Side-chain choices in an antibody against a STAS domain

The most distinctive residue of this site is the target's very last, an alanine whose backbone is surrounded by hydrogen-bonding groups from the antibody's light chain. The target is a STAS domain-containing protein from Sphingomonadaceae, and the binder is an antibody Fv. All structures here, and all gains, losses and ties, are computed rather than measured.

Target sequence: MTSITLPERCDRAAAEALLPEMLAALGSGPLEIDARECRQIGQAMLQLLVSARQTGDGAVILPSDALSEAAALTGLADELFSGVLA

Starting design: VH: QVQLQQSGPRLVRPSQTLSLTCAISGDSITNRRIFWSWIRQSPSRGLEWLGRTTYRKEWDNDYAVSVKSRITVNPDTSRNQFTLQLNSVTPEDTALYYCARFVPRVRSDDDDLSYWGQGTLVTVSS VL: QSALTQPASVSGSPGQSITISCTGTSSDAGYNYYVSWYQQHPDKAPKVLLYEVSRRPSGVSSRFSGSKSGNTASLTISGLQAEDQADYHCSSIARGPTWVFGGGTKLTVL

The two are predicted to dock like this:
């Protein structure tokens, strides 16, 4: 299982830097995205995470409080977190 | 209907390898939506997930940290089954072993999210 | 010791509501969003009651409900019935998509 850890500041530059790694990981099977260190998140990273959830077999996102709040404010919570059996 | 039928020895000596087989009917082991899993249960530790295999472009395996150095889960597409191999067993490996079919990503039309084998009580003793 | 803490036992009388807790730590991956509950009757394999904290699979009675507050998830069984007497296990995803189970709770219906 491939796992990618998001940085504390998930701005546009972070999203652009992670894009190649994320594209390669999505093509290789199940993906875990560990966002628990994320304290700030911008729209570019939110859109990248939504794409990771919708692409191929999708991703399982481990959220932070910041990501959860951003997801609630933007109406993306179901898109980012639904349909996971533990 | 999906059914999982377990087989394998019930008594294993310490330091030997525990091997169990789970035969699948009513589904294919290459169903890419499924985690083909092994779980054990003991009075002292309760339920304990051991590992799984998943078919994608290739077989993708994942194992619990506690057993990662000793475990292998092997798919067999020709027999539509998967096996557990646990090396170097000790009496602490005595447990009821289950194989299971899990649907990890639930869709709105999914009804049965897990199917389990009948269980195999394995005793590790001299 | 399990990474998820459940009470060892809980009891209730028919018709009452009971609640079973499952407490993790903030360091457990996925815990706050990906809690599942399994029911296990004697000599049988577990079955899924709830996933994603509070979602019921098709065929599970609405008497079973789930919630979360902080690091504690709860399973509530309302209108307790004799057939609810069973073991109940919570589970979550740990770091490195490793499943973890709680120690289990034995429910006795008095």
């Amino acid at each position: 299982m491939t796992s990618i850890t998001l940085p504390e500041r998930c701005d546009r530059a972070a999203a652009e830097a992670l894009l190649p790694e994320m594209l390669a990981a999505l093509g290789s099977g199940p993906l875990e995205i560990d966002a628990r260190e994320c304290r700030q998140i911008g729209q570019a990273m939110l859109q990248l995470l939504v794409s990771a959830r919708q692409t191929g077999d999708g991703a399982v996102i481990l959220p932070s409080d910041a990501l959860s709040e951003a997801a609630a404010l933007t109406g993306l919570a179901d898109e980012l977190f639904s349909g996971v059996l533990a | 209907q999906v059914q999982l039928q377990q087989s394998g020895p019930r008594l294993v000596r310490p330091s030997q390898t525990l091997s169990l087989t789970c035969a699948i009917s009513g589904d294919s082991i290459t169903n890419r939506r499924i985690f083909w899993s092994w779980i054990r249960q003991s009075p002292s530790r309760g339920l304990e997930w051991l590992g799984r295999t998943t078919y994608r472009k290739e077989w993708d395996n994942d194992y619990a940290v506690s057993v990662k150095s000793r475990i292998t889960v092997n798919p067999d597409t020709s027999r539509n089954q998967f096996t557990l191999q646990l090396n170097s067993v000790t009496p602490e490996d005595t447990a009821l072993y289950y194989c299971a079919r899990f649907v990890p990503r639930v869709r709105s039309d999914d009804d049965d999210l897990s199917y389990w084998g009948q269980g195999t009580l394995v005793t590790v003793s001299s | 010791q399990s990474a998820l803490t459940q009470p060892a036992s809980v009891s209730g009388s028919p018709g009452q509501s009971i609640t079973i807790s499952c407490t993790g730590t903030s360091s457990d991956a996925g815990y706050n969003y990906y809690v599942s509950w399994y029911q296990q009757h004697p000599d049988k394999a577990p079955k899924v009651l709830l996933y994603e904290v509070s979602r019921r699979p098709s065929g599970v009675s609405s008497r079973f409900s789930g919630s979360k507050s902080g690091n504690t998830a709860s399973l509530t069984i309302s209108g307790l019935q004799a057939e609810d007497q069973a073991d109940y296990h919570c589970s979550s995803i740990a770091r490195g998509p490793t499943w973890v189970f709680g120690g289990g709770t034995k429910l006795t219906v008095l």

Numbering runs sequentially along each chain, without an antibody scheme. Each mutant is made from the current lead, initially the starting design, and replaces it only if predicted to be better.

The first mutant is heavy-chain Pro104Leu + light-chain Arg95Gln + light-chain Pro97Met. Heavy-chain Pro104 makes a backbone hydrogen bond with target Leu85, light-chain Arg95 lies near the like-charged target Arg36, and light-chain Pro97 touches target Met1. The predicted call: no difference. The new leucine meets target Gly58 and Val60, and the methionine covers target Pro30 through Glu32 and Val60. However, the binder shifts and heavy-chain Arg56 loses its salt bridge to target Asp57, perhaps cancelling the gain.

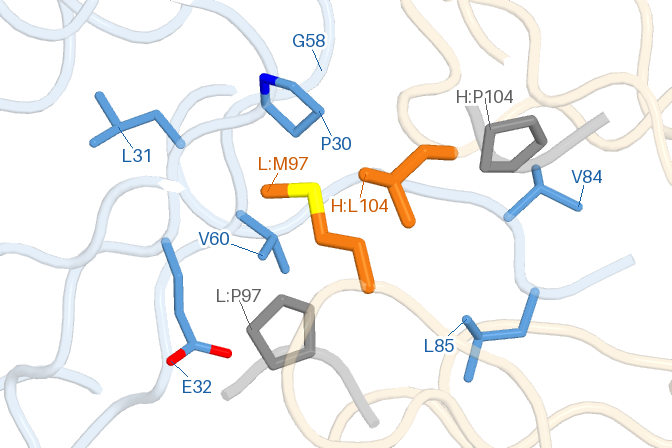
Heavy-chain Pro104Leu + light-chain Pro97Met, with old side chains gray, new ones orange, and target residues including Pro30, Val60 and Leu85 blue. Here and below, any dashes link polar atoms that lie close in one sampled model; the text follows the consensus of the predictions, so the two can differ.

Heavy-chain Pro104Val + light-chain Pro97Phe replaces the same prolines, in CDR-H3 and CDR-L3, beside target Leu85 and Met1. For this variant, predicted affinity improves, and it becomes the current lead. The valine rests on target Pro30, while the phenylalanine spans target Met1, Pro30, Leu31, Glu32 and Val60. A broad ring plausibly suits this largely nonpolar patch, though either mutation may contribute.

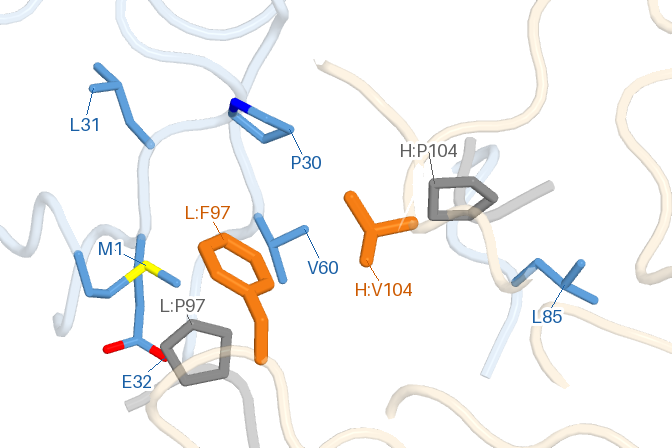
Heavy-chain Pro104Val + light-chain Pro97Phe with target Met1, Pro30 and Val60.

Light-chain Tyr34Leu + Phe97Arg replaces that ring and a CDR-L1 tyrosine that lies against target Val60, Ile61, Phe81 and Val84, hydrogen bonding to the Ile61 backbone. Relative to the current lead, the pair is predicted to strongly disfavor complex formation. No reliable pose emerges, so lost aromatic packing is only a possible explanation.

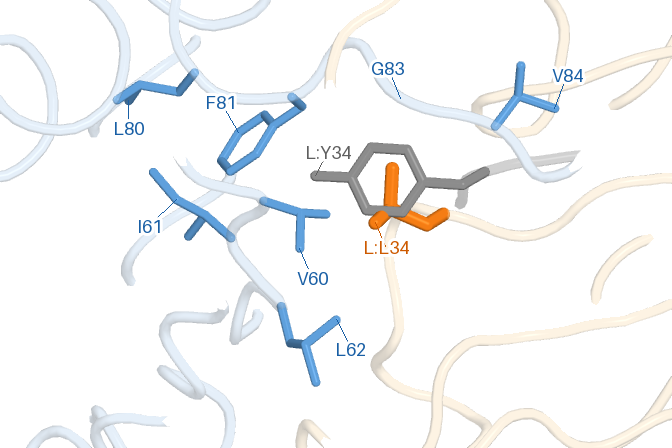
Light-chain Tyr34Leu with target Val60, Ile61, Phe81 and Val84.

In heavy-chain Arg32Tyr + light-chain Ser92Ala, the original arginine bonds to the backbone of target Gly27, and the serine has no lasting contact. The computed call: worse. The binder cannot be placed with confidence, leaving the cause open.

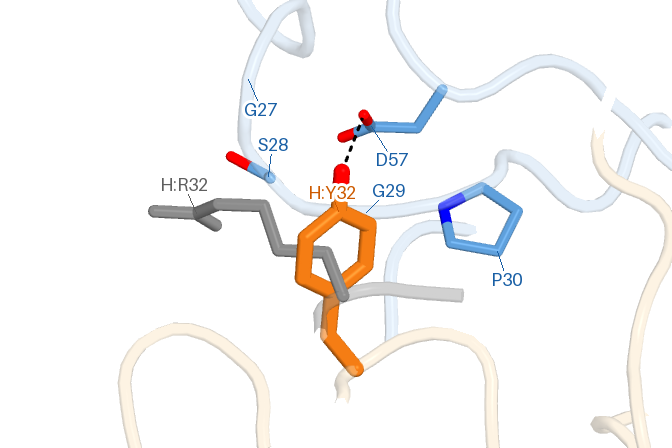
Heavy-chain Arg32Tyr with target Gly27 and Asp57.

Next comes heavy-chain Arg105Thr + heavy-chain Arg107Ser + light-chain Ser27Glu. In CDR-H3, Arg105 sits near target Arg53 and Arg107 has no stable partner; light-chain Ser27 grazes target Arg36. Predicted affinity improves greatly, making this the current lead. The threonine only brushes the target, and the other new residues make no lasting contact. Yet heavy-chain Val104 gains a backbone hydrogen bond with target Leu85, heavy-chain Val106 settles on target Gly83, and light-chain Ile93 on target Ala86. Reduced charge repulsion may let the target's tail seat more closely.

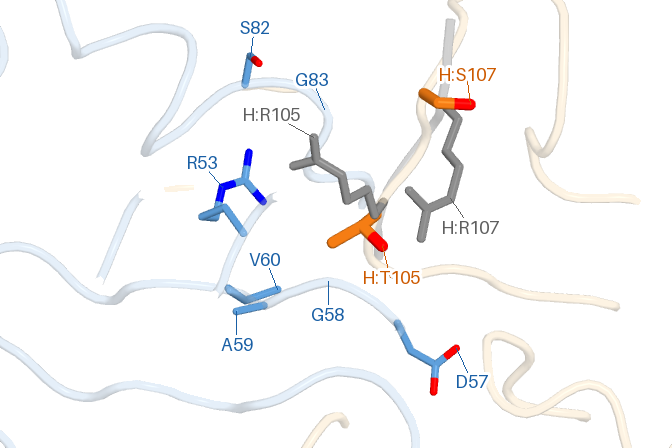
Heavy-chain Arg105Thr + Arg107Ser with target Arg53, Asp57 and Gly83.

Heavy-chain Lys57Pro + heavy-chain Leu113Pro + light-chain Arg55Lys changes a leucine resting on target Leu85, along with a lysine and an arginine that skim target Ser28 and Ser82, respectively. In the model, this strongly disfavors complex formation. Heavy-chain Pro113 loses the leucine's contact, the other replacements stay peripheral, and heavy-chain Val104 and Val106 lose their backbone bonds to the tail. Proline restricts backbone geometry and may distort CDR-H3.

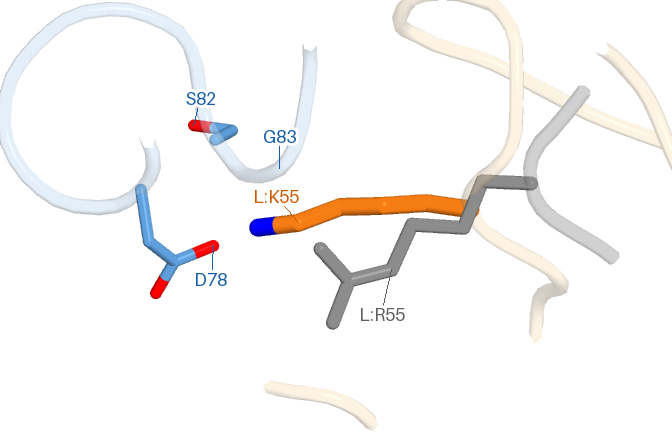
Light-chain Arg55Lys with target Asp78 and Ser82.

Heavy-chain Thr54Gln + Arg56Ser alters CDR-H2. The threonine has no settled contact, while the arginine lies along target Met1, Ser28 and Gly29 and bonds to the target backbone at Ser28 and Pro30. The predicted call: better, and both mutations are carried forward. The glutamine bonds to the backbones of target Met1 and Ser28, the serine touches target Ser28, and heavy-chain Lys57 reaches the backbone of target Ala24. The small serine probably leaves room for the longer amide to take over the hydrogen bonding.

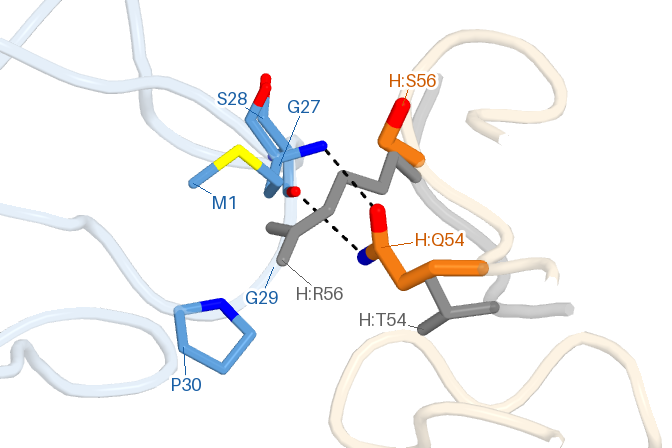
Heavy-chain Thr54Gln + Arg56Ser with target Met1 and Ser28.

Heavy-chain Val106Arg + light-chain Arg95Lys replaces a valine against target Gly83 and Leu85 and an arginine salt-bridged to target Asp34. For this variant, computed affinity holds steady, and the current lead stays. Both new residues keep those contacts, presumably because lysine preserves the charge and the heavy-chain bond to target Gly83 uses only backbone atoms.

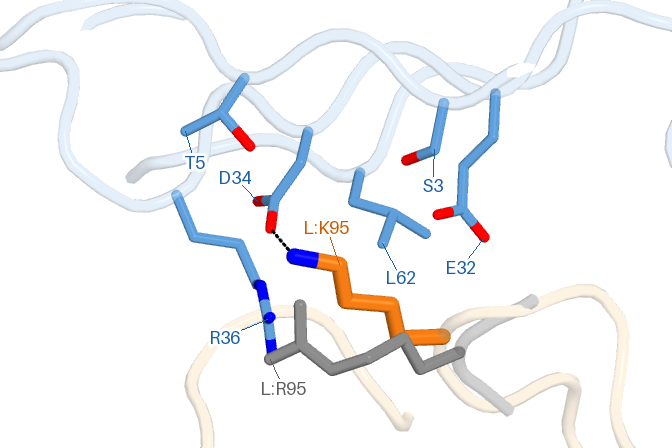
Light-chain Arg95Lys with target Asp34 and Arg36.

In heavy-chain Arg33Lys + Ser56His, the original arginine holds target Asp57 by both charge and backbone, and the serine touches target Ser28. Relative to the current lead, the mutant is expected to disfavor complex formation. The lysine still touches target Asp57 but forms neither bond, perhaps because it lacks arginine's branched array of donors. The histidine bonds to target Thr2 and Ser28, while heavy-chain Gln54 loses its hydrogen bonds.

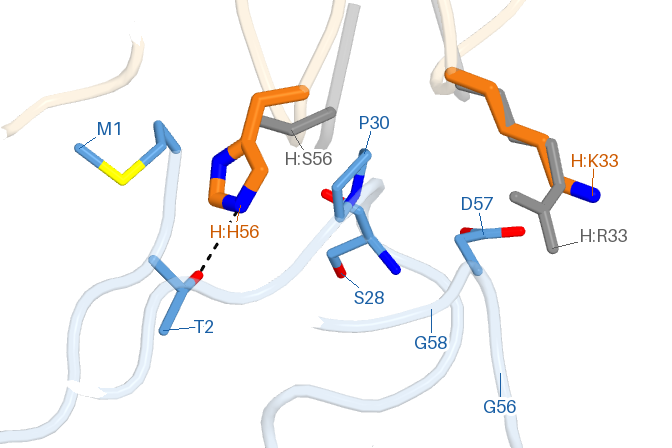
Heavy-chain Arg33Lys + Ser56His with target Thr2, Ser28 and Asp57.

Heavy-chain Phe35Pro + light-chain Ser91Thr changes a ring on target Pro30 and a serine bonded to the backbone of target Ala86. The modelled call: far worse. The binder shifts, bringing the proline against target Ala86, and the threonine finds no stable partner. Losing the ring, altering the backbone or crowding the target's terminus could each be responsible.

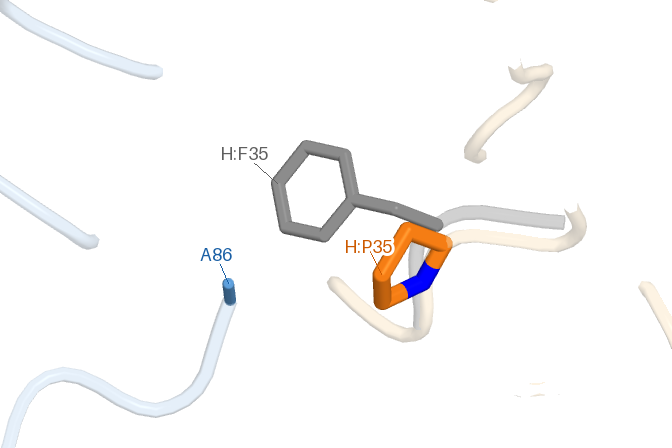
Heavy-chain Phe35Pro with target Ala86, the old binder superimposed on the new pose.

Heavy-chain Arg32Phe + Arg33Lys replaces the CDR-H1 arginines that pair with target Asp57. Predicted affinity declines sharply. The phenylalanine lies against target Gly29 and Asp57, and the lysine makes no persistent contact. Leaving the carboxylate without these positive partners is the likely cost.

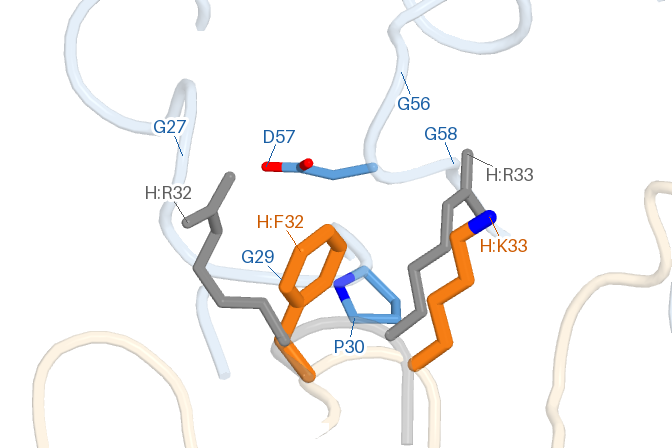
Heavy-chain Arg32Phe + Arg33Lys with target Gly29 and Asp57.

Light-chain Tyr34Met + Arg95Gly removes the tyrosine bonded to target Ile61 and the arginine paired with target Asp34. Compared with the current lead, this seems to disfavor the modelled complex. The methionine touches target Leu62 and Val84 but has no hydroxyl, and glycine cannot form the salt bridge. Either loss may matter, even though light-chain Tyr33 picks up the bond to target Ile61.

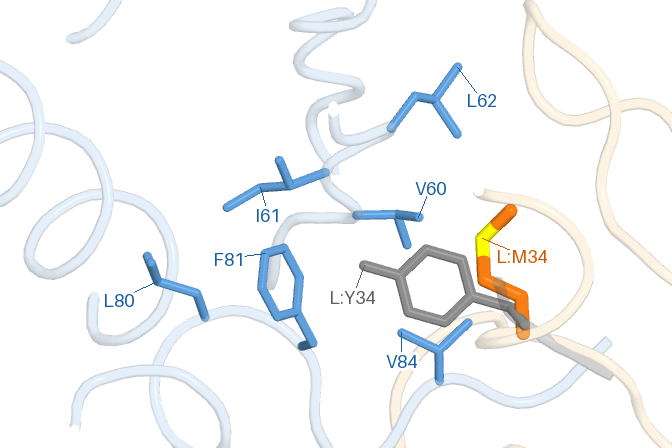
Light-chain Tyr34Met with target Ile61, Leu62 and Val84.

In heavy-chain Ser56Leu + heavy-chain Val104Leu + light-chain Arg55Ser, the original serine touches target Ser28, the valine meets target Pro30, Val60 and Leu85, and the arginine grazes target Ser82. The predicted call: far worse. Heavy-chain Leu56 moves onto target Gly29, and light-chain Ser55 is disengaged. Heavy-chain Leu104 keeps the nonpolar contacts but, as in the first mutant, lacks the backbone bond to target Leu85, suggesting that leucine fits that pairing poorly.

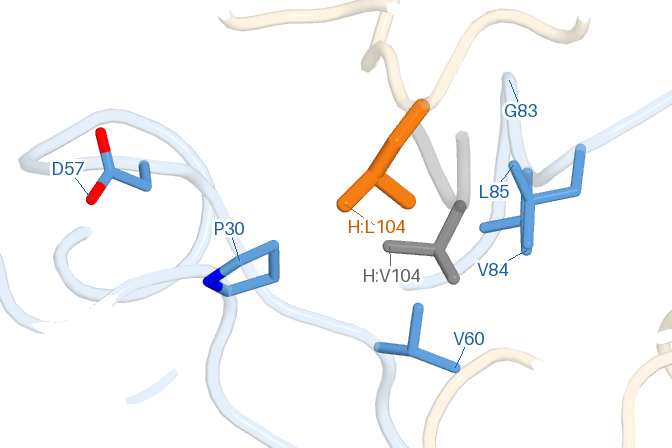
Heavy-chain Val104Leu with target Pro30, Val60 and Leu85.

Heavy-chain Gln54Phe + light-chain Gly30Ala + light-chain Tyr33Glu changes the amide bonded to target Met1 and Ser28, a glycine skimming target Arg36 and Pro63, and a tyrosine on target Pro63 and Phe81. Computed affinity declines steeply. The phenylalanine touches target Met1 and Pro30 without hydrogen bonding, the alanine stays marginal, and the glutamate puts a charge on the tyrosine's nonpolar patch. Lost bonds and misplaced charge may both hurt.

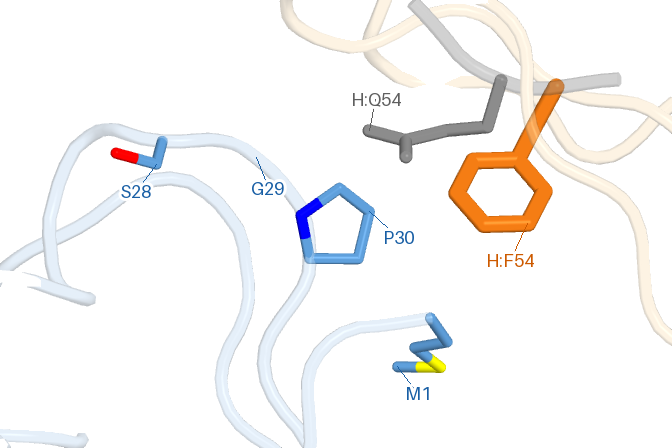
Heavy-chain Gln54Phe with target Met1, Ser28 and Pro30.

Heavy-chain Ser56Arg + light-chain Tyr33Arg again replaces the serine on target Ser28 and the tyrosine on target Pro63 and Phe81. Relative to the current lead, it is predicted to disfavor complex formation. The heavy-chain arginine spreads over target Met1, Thr2 and Ser28, apparently displacing the hydrogen bonds of heavy-chain Gln54. The light-chain arginine bonds to target Ser68 but leaves target Pro63.

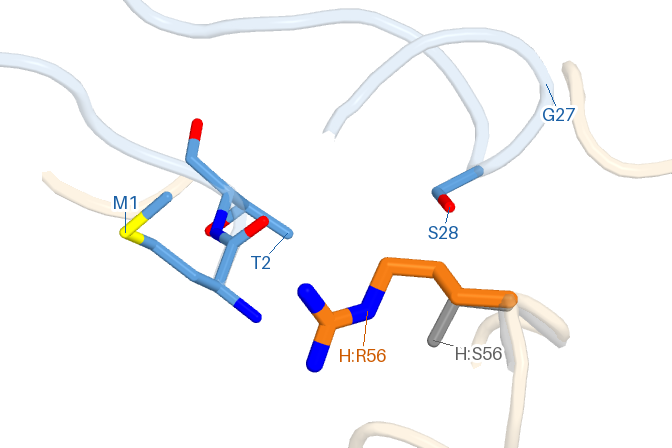
Heavy-chain Ser56Arg with target Met1, Thr2 and Ser28.

Heavy-chain Ser56Lys + light-chain Tyr33Lys puts lysines at those same contacts. The computed call: far worse. The heavy-chain lysine bonds to the target Thr2 backbone and pairs with target Glu32, while the light-chain lysine retains only target Phe81. Heavy-chain Arg32 loses its salt bridge, and heavy-chain Asp60 approaches the like-charged target Glu32. The new pairing evidently does not repay the disturbance around it.

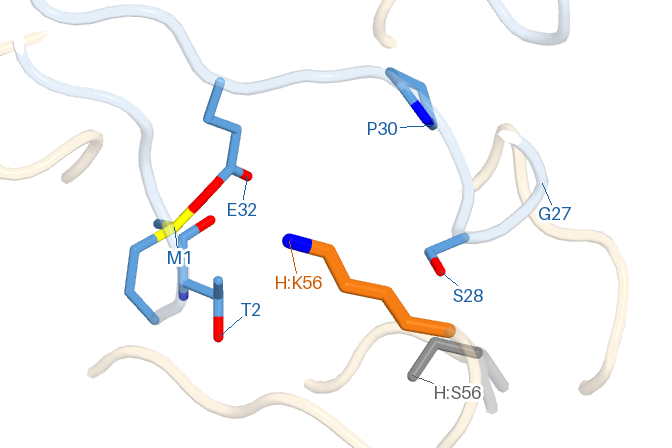
Heavy-chain Ser56Lys with target Thr2, Ser28 and Glu32.

Heavy-chain Ser56Leu + heavy-chain Lys57Leu + light-chain Ser36Met replaces residues that respectively touch target Ser28 and bond to the backbones of target Ala24 and Ala86. For this variant, predicted affinity declines greatly. Nonpolar side chains cannot supply those hydrogen bonds, but without a dependable pose that explanation is conjecture.

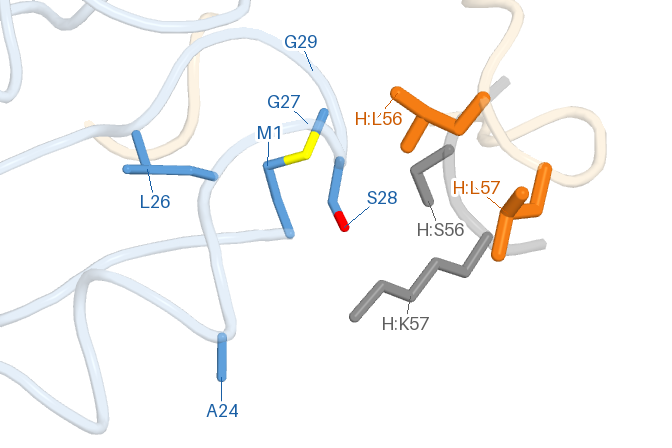
Heavy-chain Ser56Leu + Lys57Leu with target Ala24 and Ser28.

The best design overall carries heavy-chain Thr54Gln + Arg56Ser + Pro104Val + Arg105Thr + Arg107Ser and light-chain Ser27Glu + Pro97Phe. It is predicted to be far better than the start, with a confidently modelled interface.

Final design: VH: QVQLQQSGPRLVRPSQTLSLTCAISGDSITNRRIFWSWIRQSPSRGLEWLGRTQYSKEWDNDYAVSVKSRITVNPDTSRNQFTLQLNSVTPEDTALYYCARFVVTVSSDDDDLSYWGQGTLVTVSS VL: QSALTQPASVSGSPGQSITISCTGTSEDAGYNYYVSWYQQHPDKAPKVLLYEVSRRPSGVSSRFSGSKSGNTASLTISGLQAEDQADYHCSSIARGFTWVFGGGTKLTVL

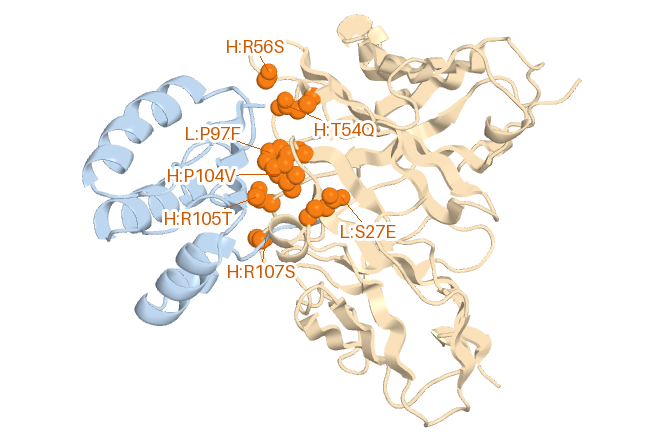
The final complex, with the target pale blue, the binder pale orange and side chains that differ from the start as orange spheres.

The predictions favor a binder that encloses the target's tail. Heavy-chain Val104 and Val106 pair with the backbones of target Leu85 and Gly83, with arginine also tolerated at 106, while the hydroxyls of light-chain Ser36, Tyr38 and Ser91 hold target Ala86. On the neighboring nonpolar surfaces, the favored designs have aromatic rings at light-chain 33, 34 and 97 and heavy-chain 35. They offer target Asp57 arginines at heavy-chain 32 and 33, and offer target Asp34 arginine or lysine at light-chain 95. Near target Met1 and Ser28, they combine an amide at heavy-chain 54 with a small residue at 56.

The predictions argue against positive charge at heavy-chain 105 beside target Arg53, bulk at heavy-chain 56 next to the glutamine, charge at light-chain 33, and proline at heavy-chain 35 or 113. Because the mutations come in groups, each preference at a single position remains an inference.